# Nanobody design review: a Microbacteriaceae response regulator

Target, a response regulator transcription factor from Microbacteriaceae (possibly a single domain): LIATAAPHLGGRQTDDAERALADLTAREREIFQLIGQGRTNGEIAAALHLSDSTVKAHVGRVLSKLELRNRVDAVIRAYELGVVGH

Starting nanobody: QVQLVESGGGLVQAGGSLRLSCAASGFTSNIIAVRWYRQAPGKEREWVAAINSDDGRTYYADSVKGRFTISRDNAKNTVYLQMNSLKPEDTAVYYCNVKKLISEDYPASYWGQGTQVTVSA

In silico complex, binder last:
Amino acid sequence: LIATAAPHLGGRQTDDAERALADLTAREREIFQLIGQGRTNGEIAAALHLSDSTVKAHVGRVLSKLELRNRVDAVIRAYELGVVGH
Amino acid sequence: QVQLVESGGGLVQAGGSLRLSCAASGFTSNIIAVRWYRQAPGKEREWVAAINSDDGRTYYADSVKGRFTISRDNAKNTVYLQMNSLKPEDTAVYYCNVKKLISEDYPASYWGQGTQVTVSA
């Protein structure tokens, strides 16, 4: 899902991005990207053809794996790590 | 009850290679990732590489990309770190780390004892 190597981070990817993504499954990476784009759980469910409860569980796992307190922090982190808009 | 044992460290000349092993026992479900870290004297422990337990995708710190390769042998519950083109700057104690999800939303980390890698000029 993450396109290779477009250097929106000033010409390099950071170790922080690599380390964070290493903890996520492929589906969790998709959901993390959509969170960063500002999608609601309902919008994510529709886009990925999942139930709302399944999306909520995935969002919870993304938050716990990345040690984020809430969805707002996840949006910010997705932006900081450069996963939004790829 | 996860137990991790690193091996394969030693003394090697710059430009040389070593392969580290991390043998795990007591594995249960919910393993998120297996990782390598290293710590040089007087420095903070730094992340080196990881392999995702779900799909086996590999990730590397910039300082080791192209020189180190992490891999997994599921049949032996062993993760390897192949280290090529070693530099004196790679001298450190290398630690294996397993990240696991305990109860639905609570991650925890488990560490091995470490194995010394010394790269002489």

The site comprised the target's helical stretch from Asp15 to Asp23, the Leu24–Thr25 loop, helical Arg29, and a helix end and loop around Ser64, Lys65 and Glu67. Numbering is sequential along each chain and follows no antibody scheme.

In the starting design, the binder's framework Trp47 lay against target Asp15, Glu18 and Arg19. CDR2 covered the target around Ala22 and Arg29, binder Arg35 and Lys99 paired with target Asp23, and CDR3 reached target Ser64 to Glu67.

All structures and binding effects here came from computation, not experiment. Each variant was compared with the reference, the best design up to that point.

## 1. A33F/N52Q

Following A33F/N52Q, the complex showed severely impaired predicted binding. Binder Ala33, in CDR1, had only grazed target Ala22 and Asp23, while binder Asn52, in CDR2, had hydrogen-bonded to the backbone of target Ala22 and Leu24. The variant could not be placed reliably. Both side chains grew, so crowding was plausible, but neither edit could be blamed individually.

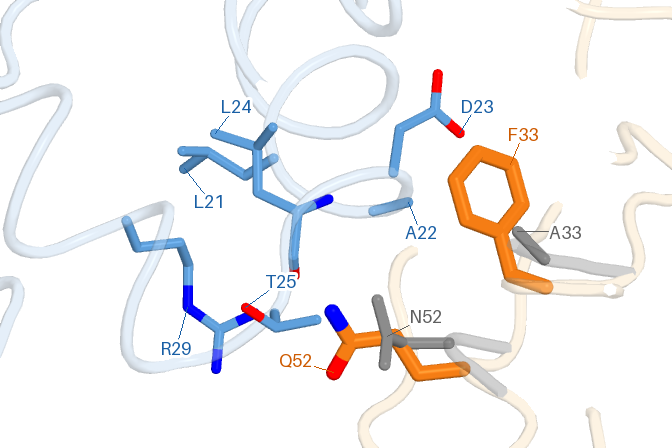
A33F/N52Q laid onto the reference pose near target Ala22, Asp23 and Leu24, with old side chains gray, new ones orange and target residues blue. Throughout, dashed lines are the polar contacts of just the one model drawn; some don't hold up in repeat predictions, and the text doesn't count them.

## 2. N52Q/Y59W

What happened to predicted binding with N52Q/Y59W was that it fell sharply. Binder Tyr59, also in CDR2, had rested on target Glu18, Leu21 and Ala22 and hydrogen-bonded to target Arg29. No dependable pose emerged. Tryptophan might have been too broad, or glutamine too long to reproduce the backbone bonds of binder Asn52. Since N52Q appeared in both variants so far, it alone could have accounted for both results.

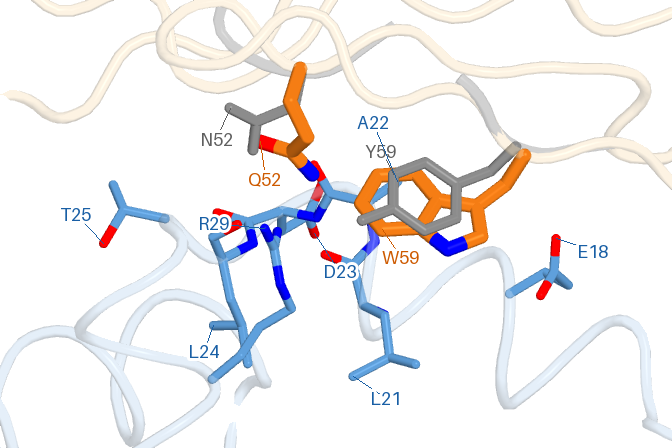
N52Q/Y59W laid onto the reference pose beside target Glu18, Leu21, Ala22, Leu24 and Arg29.

## 3. R57D

Here R57D raised predicted binding. Binder Arg57, in CDR2, had held its positive charge close to target Arg29, and the new aspartate formed a salt bridge with that same residue. Turning repulsion into attraction was the likely source of the gain. The variant became the reference.

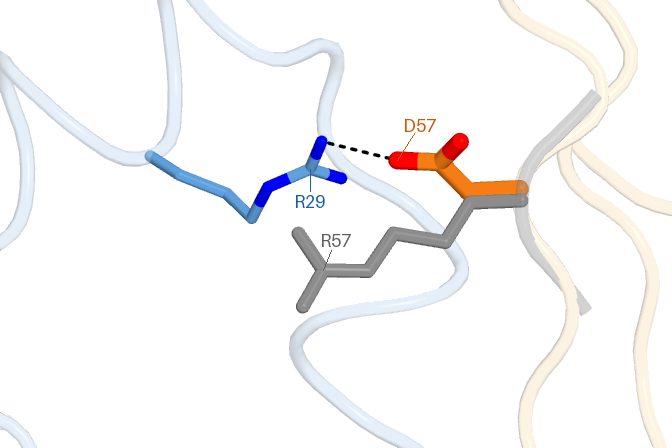
R57D with target Arg29.

## 4. Y59T

Following Y59T, modelled binding was greatly weakened, and the binder's position became uncertain. Threonine retained a hydroxyl but was probably too short to reach target Arg29 or to cover target Glu18, Leu21 and Ala22 as the tyrosine ring had. The edit was dropped.

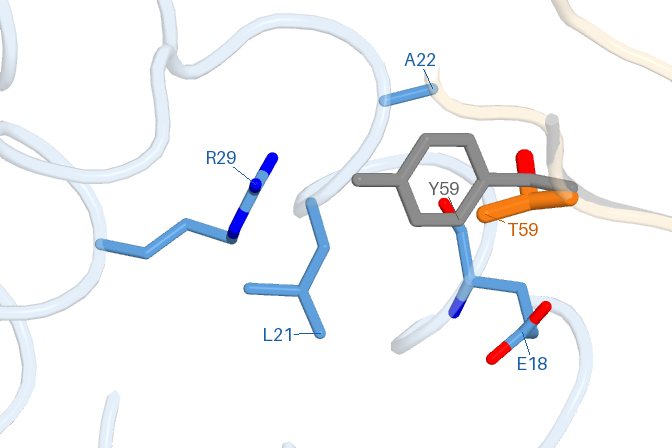
Y59T laid onto the reference pose by target Glu18, Leu21, Ala22 and Arg29.

## 5. N52F

With N52F, predicted binding went down steeply, leaving no trustworthy pose. Phenylalanine had no polar group to replace the hydrogen bonds from binder Asn52 to the backbone of target Ala22 and Leu24. Its ring may also have been too large for a position so near the target's main chain.

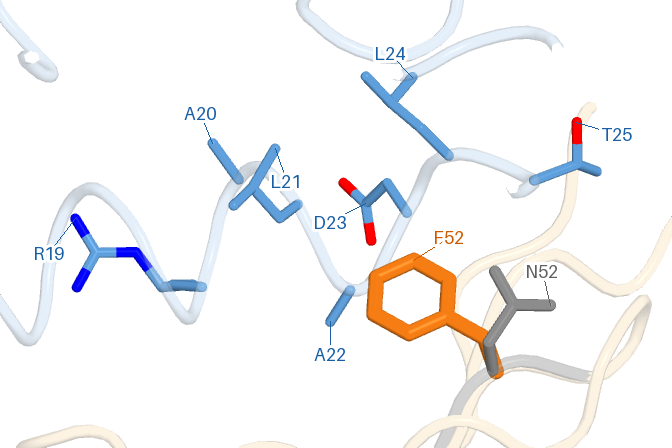
N52F laid onto the reference pose along target Arg19 to Thr25.

## 6. A50I

Here A50I lowered predicted binding drastically. Binder Ala50, in CDR2, had made only glancing contact with target Ala22, which could have looked like a gap to fill. Yet the isoleucine variant found no reliable placement, suggesting that the small residue had been allowing the target helix to approach closely.

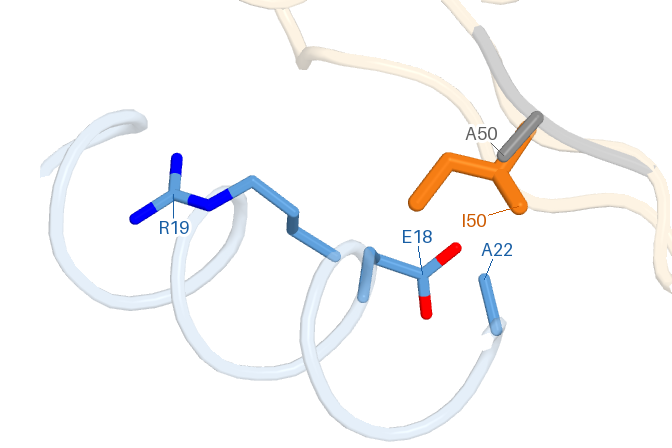
A50I laid onto the reference pose facing target Glu18, Arg19 and Ala22.

## 7. D105I

Following D105I, the complex showed improved predicted binding. Binder residue 105, in CDR3, kept its backbone hydrogen bond to target Ser64, an interaction that did not require the aspartate side chain. Nearby, binder Leu101 gained contact with target Lys65. The benefit may have come from the loop settling more closely or from shedding an unpaired charge. D105I joined R57D in the reference.

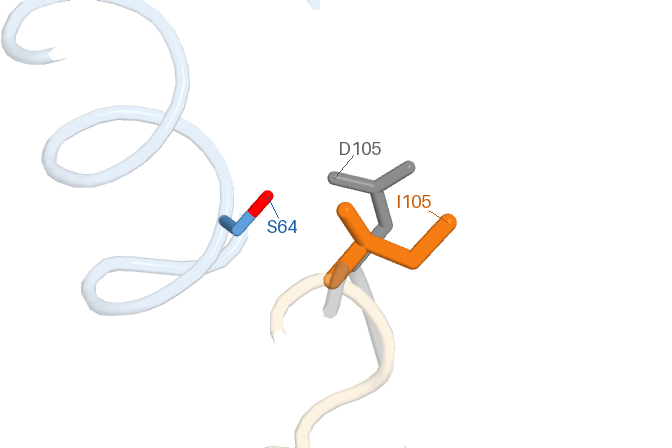
D105I with target Ser64.

## 8. N52F

When N52F was tried on the updated reference, predicted binding again dropped sharply and the pose was unresolved. The change in CDR3 evidently did not compensate for removing the amide that bonded to the backbone of target Ala22 and Leu24.

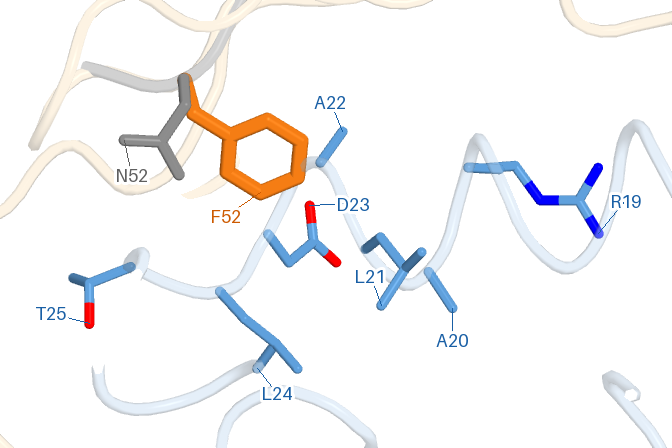
N52F laid onto the reference pose near target Ala22, Asp23 and Leu24.

## 9. K99L

Here K99L cut predicted binding severely. Binder Lys99, in CDR3, had lain against target Asp23, formed salt bridges with target Asp23 and Glu67, and hydrogen-bonded to the backbone of target Lys65. The variant had no credible pose. Leucine offered only hydrocarbon, so the likely cost was the positive charge that had tied these parts of the site together.

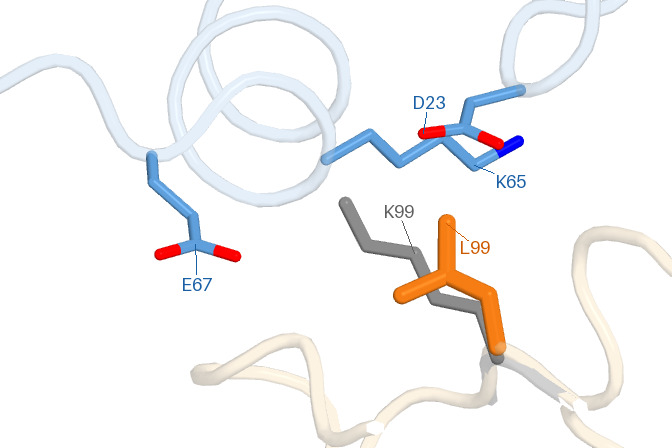
K99L laid onto the reference pose among target Asp23, Lys65 and Glu67.

## 10. N52S

Following N52S, predicted binding was heavily impaired. Serine merely brushed target Ala22 and Leu24, where asparagine had hydrogen-bonded to their backbone, and binder Lys99 lost its salt bridge to target Glu67. Being small and polar was apparently insufficient, perhaps because serine lacked the reach of the amide.

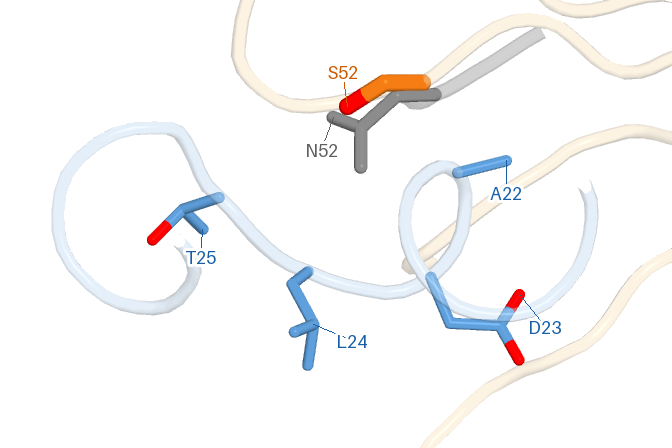
N52S beside target Ala22, Asp23, Leu24 and Thr25.

## 11. I32L/I105W

What happened to predicted binding with I32L/I105W was that it went down. In CDR1, binder Leu32 touched target Asp23 and Lys65 just as isoleucine had. Binder Trp105 lay against target Gly60 and Ser64, but the backbone hydrogen bond to Ser64 disappeared, as did the contact between binder Leu101 and target Lys65.

Elsewhere, binder Ala33 closed on target Ala22, and binder Tyr60 gained a backbone hydrogen bond to target Glu18. These additions did not rescue the variant. The bulky tryptophan may have displaced CDR3, although the edits were not tested apart. Neither was kept.

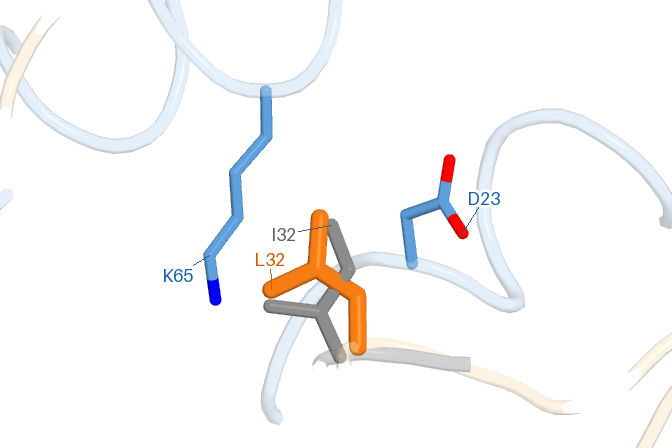
The I32L edit of this variant, with target Asp23 and Lys65.

## 12. I32G

Here I32G lowered predicted binding by a wide margin. Glycine gave up the isoleucine's packing against target Asp23 and Lys65 and only skimmed target Ala22 and Asp23. Binder Ala33 gained contact with target Ala22 and a backbone hydrogen bond to target Asp23. However, binder Lys99 no longer lay against Asp23, and binder Ile105 lost its backbone bond to target Ser64. The side chain at position 32 thus seemed to support CDR3 contacts as well as its own.

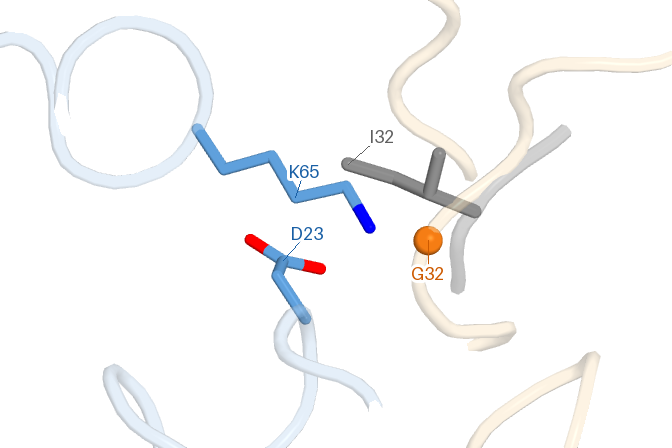
I32G with target Asp23 and Lys65.

## 13. A33Q

Following A33Q, modelled binding was far weaker, with no well-defined placement. Binder Ala33 had sat at the edge of contact with target Ala22 and Asp23, and glutamine probably needed more room than was available. This suggested that A33F could also have contributed to the first variant's loss.

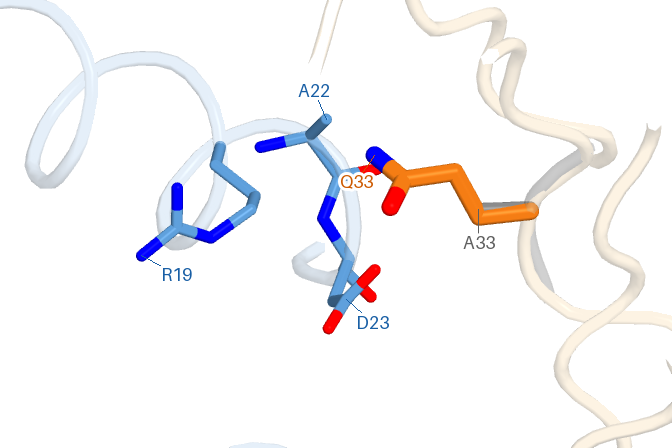
A33Q laid onto the reference pose opposite target Arg19, Ala22 and Asp23.

## 14. Y59T

With Y59T, now in the presence of D105I, predicted binding once more fell steeply. No reliable pose replaced the one in which tyrosine had covered target Glu18, Leu21 and Ala22 and bonded to target Arg29. The repeat supported the view that a short side chain could not serve here.

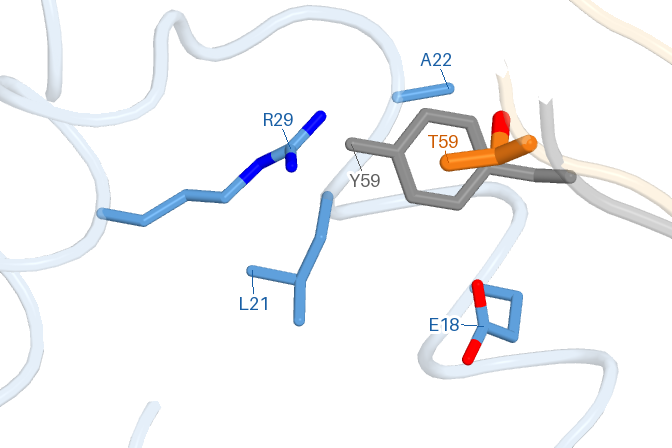
Y59T with target Glu18, Leu21, Ala22 and Arg29.

## 15. A50L

Here A50L greatly reduced predicted binding, and the binder could not be positioned with any certainty. Leucine branches farther from the backbone than isoleucine but fared similarly in place of the alanine that grazed target Ala22. Size therefore seemed a likelier problem than branching.

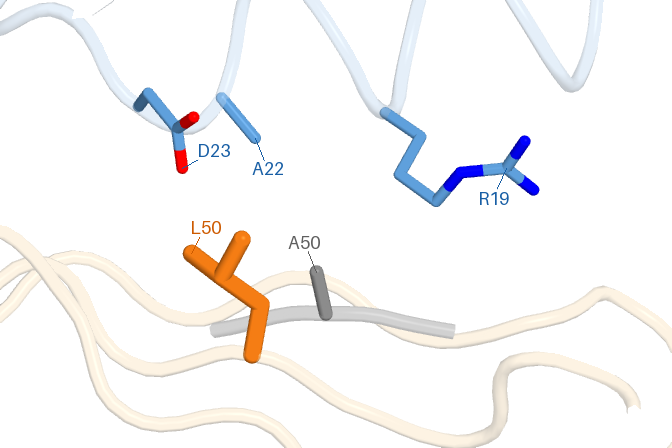
A50L near target Arg19, Ala22 and Asp23.

## 16. N52T

Following N52T, the complex showed much poorer predicted binding and no settled pose. Like serine, threonine offered a short hydroxyl side chain, probably unable to reproduce the asparagine's bonds to the backbone of target Ala22 and Leu24. Losses with both smaller and larger residues pointed to a need for that particular amide geometry.

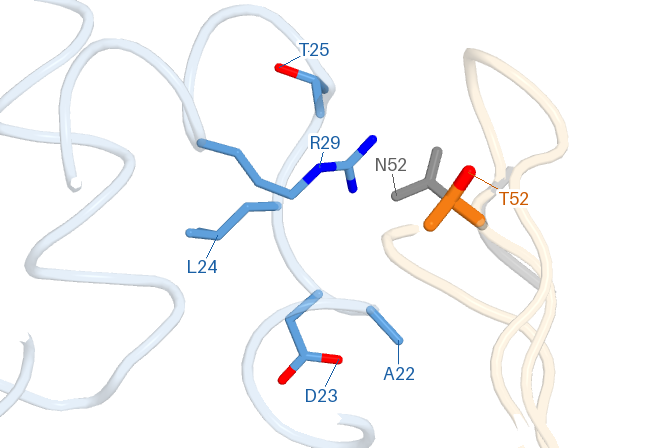
N52T near target Ala22 to Thr25 and Arg29.

## 17. Y59F/E104F

What happened to predicted binding with Y59F/E104F was that it went up. Binder Phe59 preserved the ring's contacts with target Glu18, Leu21 and Ala22 while giving up the hydrogen bond to target Arg29. In CDR3, binder Glu104 had formed a salt bridge with target Arg61, whereas phenylalanine only lightly touched target Arg61 and Ser64.

The contacts did not explain the gain, and neither edit could be credited alone. Set beside Y59T, the result suggested that the ring at position 59 mattered more than the hydroxyl. Both edits entered the reference.

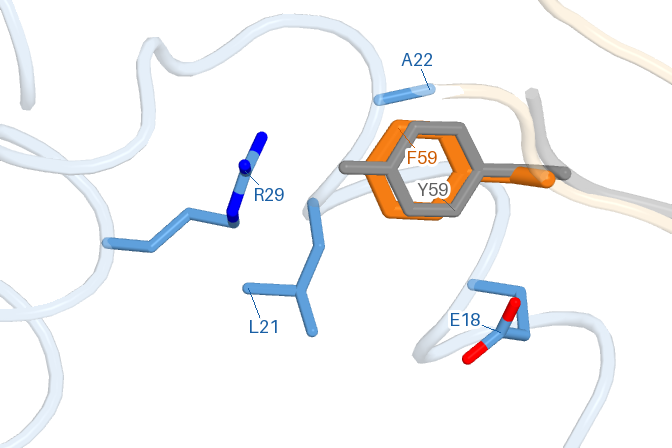
The Y59F edit of this variant, with target Glu18, Leu21, Ala22 and Arg29.

## 18. P107S

Here P107S raised predicted binding. Binder Pro107, in CDR3, had simply rested against target Glu67, while serine hydrogen-bonded to it through both backbone and side chain. Proline lacks a backbone NH and a hydroxyl, so serine plausibly suited this acidic neighbour better.

The interface also shifted. Binder Asn52 added a bond to the backbone of target Asp23, and binder Asp54 gained salt bridges to target Arg61 and Lys65. Lost were the salt bridge from binder Asp55 to target Arg29, the contact of binder Phe59 with target Glu18, and the bond from binder Lys99 to the backbone of target Lys65. The gain may have reflected this whole rearrangement, and the edit was kept.

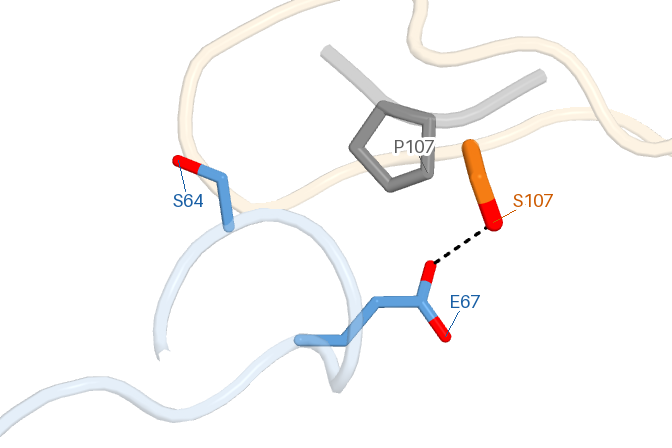
P107S with target Ser64 and Glu67.

## The resulting design

The best design overall carried R57D/Y59F/E104F/D105I/P107S. It was predicted to bind far better than the start, with a confidently modelled interface.

Its sequence: QVQLVESGGGLVQAGGSLRLSCAASGFTSNIIAVRWYRQAPGKEREWVAAINSDDGDTFYADSVKGRFTISRDNAKNTVYLQMNSLKPEDTAVYYCNVKKLISFIYSASYWGQGTQVTVSA

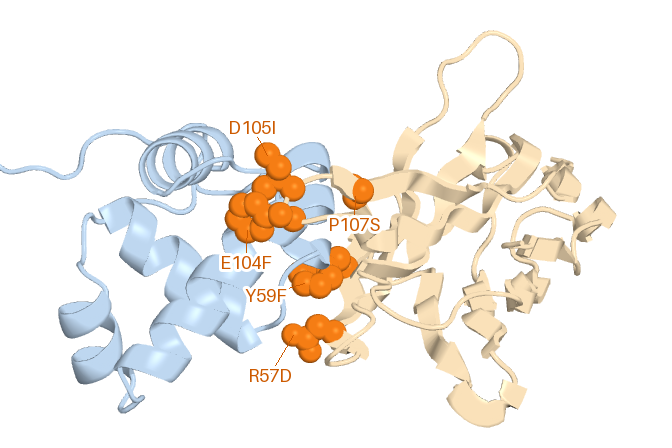
The whole final complex, with the target pale blue, the binder pale orange and side chains that differ from the start as orange spheres.

## What this target wants from a binder

The predictions favored a close fit around target Ala22 to Leu24. Binder Asn52 bonded to the backbone there, and every variant replacing it fared far worse. Alanine was preferred at binder positions 33 and 50, and isoleucine at 32 supplied packing against target Asp23. An aromatic ring at binder position 59 covered target Leu21, Ala22 and Arg29 in the final model. Binder Trp47 stayed against the helix at target Asp15 to Arg19 but was never varied.

Complementary charge was also favored, with binder Lys99 facing target Asp23 and binder Asp57 facing target Arg29. Binder Arg35 paired with target Asp23, and binder Asp54 with target Arg61 and Lys65, though neither was tested by an edit.

CDR3 offered the most room for change, and the predictions favored uncharged residues at positions 104, 105 and 107. In the final model, binder Leu101 and Phe104 lay against target Ser64, with Phe104 now making the backbone bond to it. Binder Ile105 met target Glu67 and Arg69, and binder Ser107 hydrogen-bonded to target Glu67.

The predictions argued against enlarging binder residues 33 or 50, replacing Asn52, stripping the side chain from 32 or the ring from 59, swapping Lys99 for a nonpolar residue, and placing a positive charge beside target Arg29.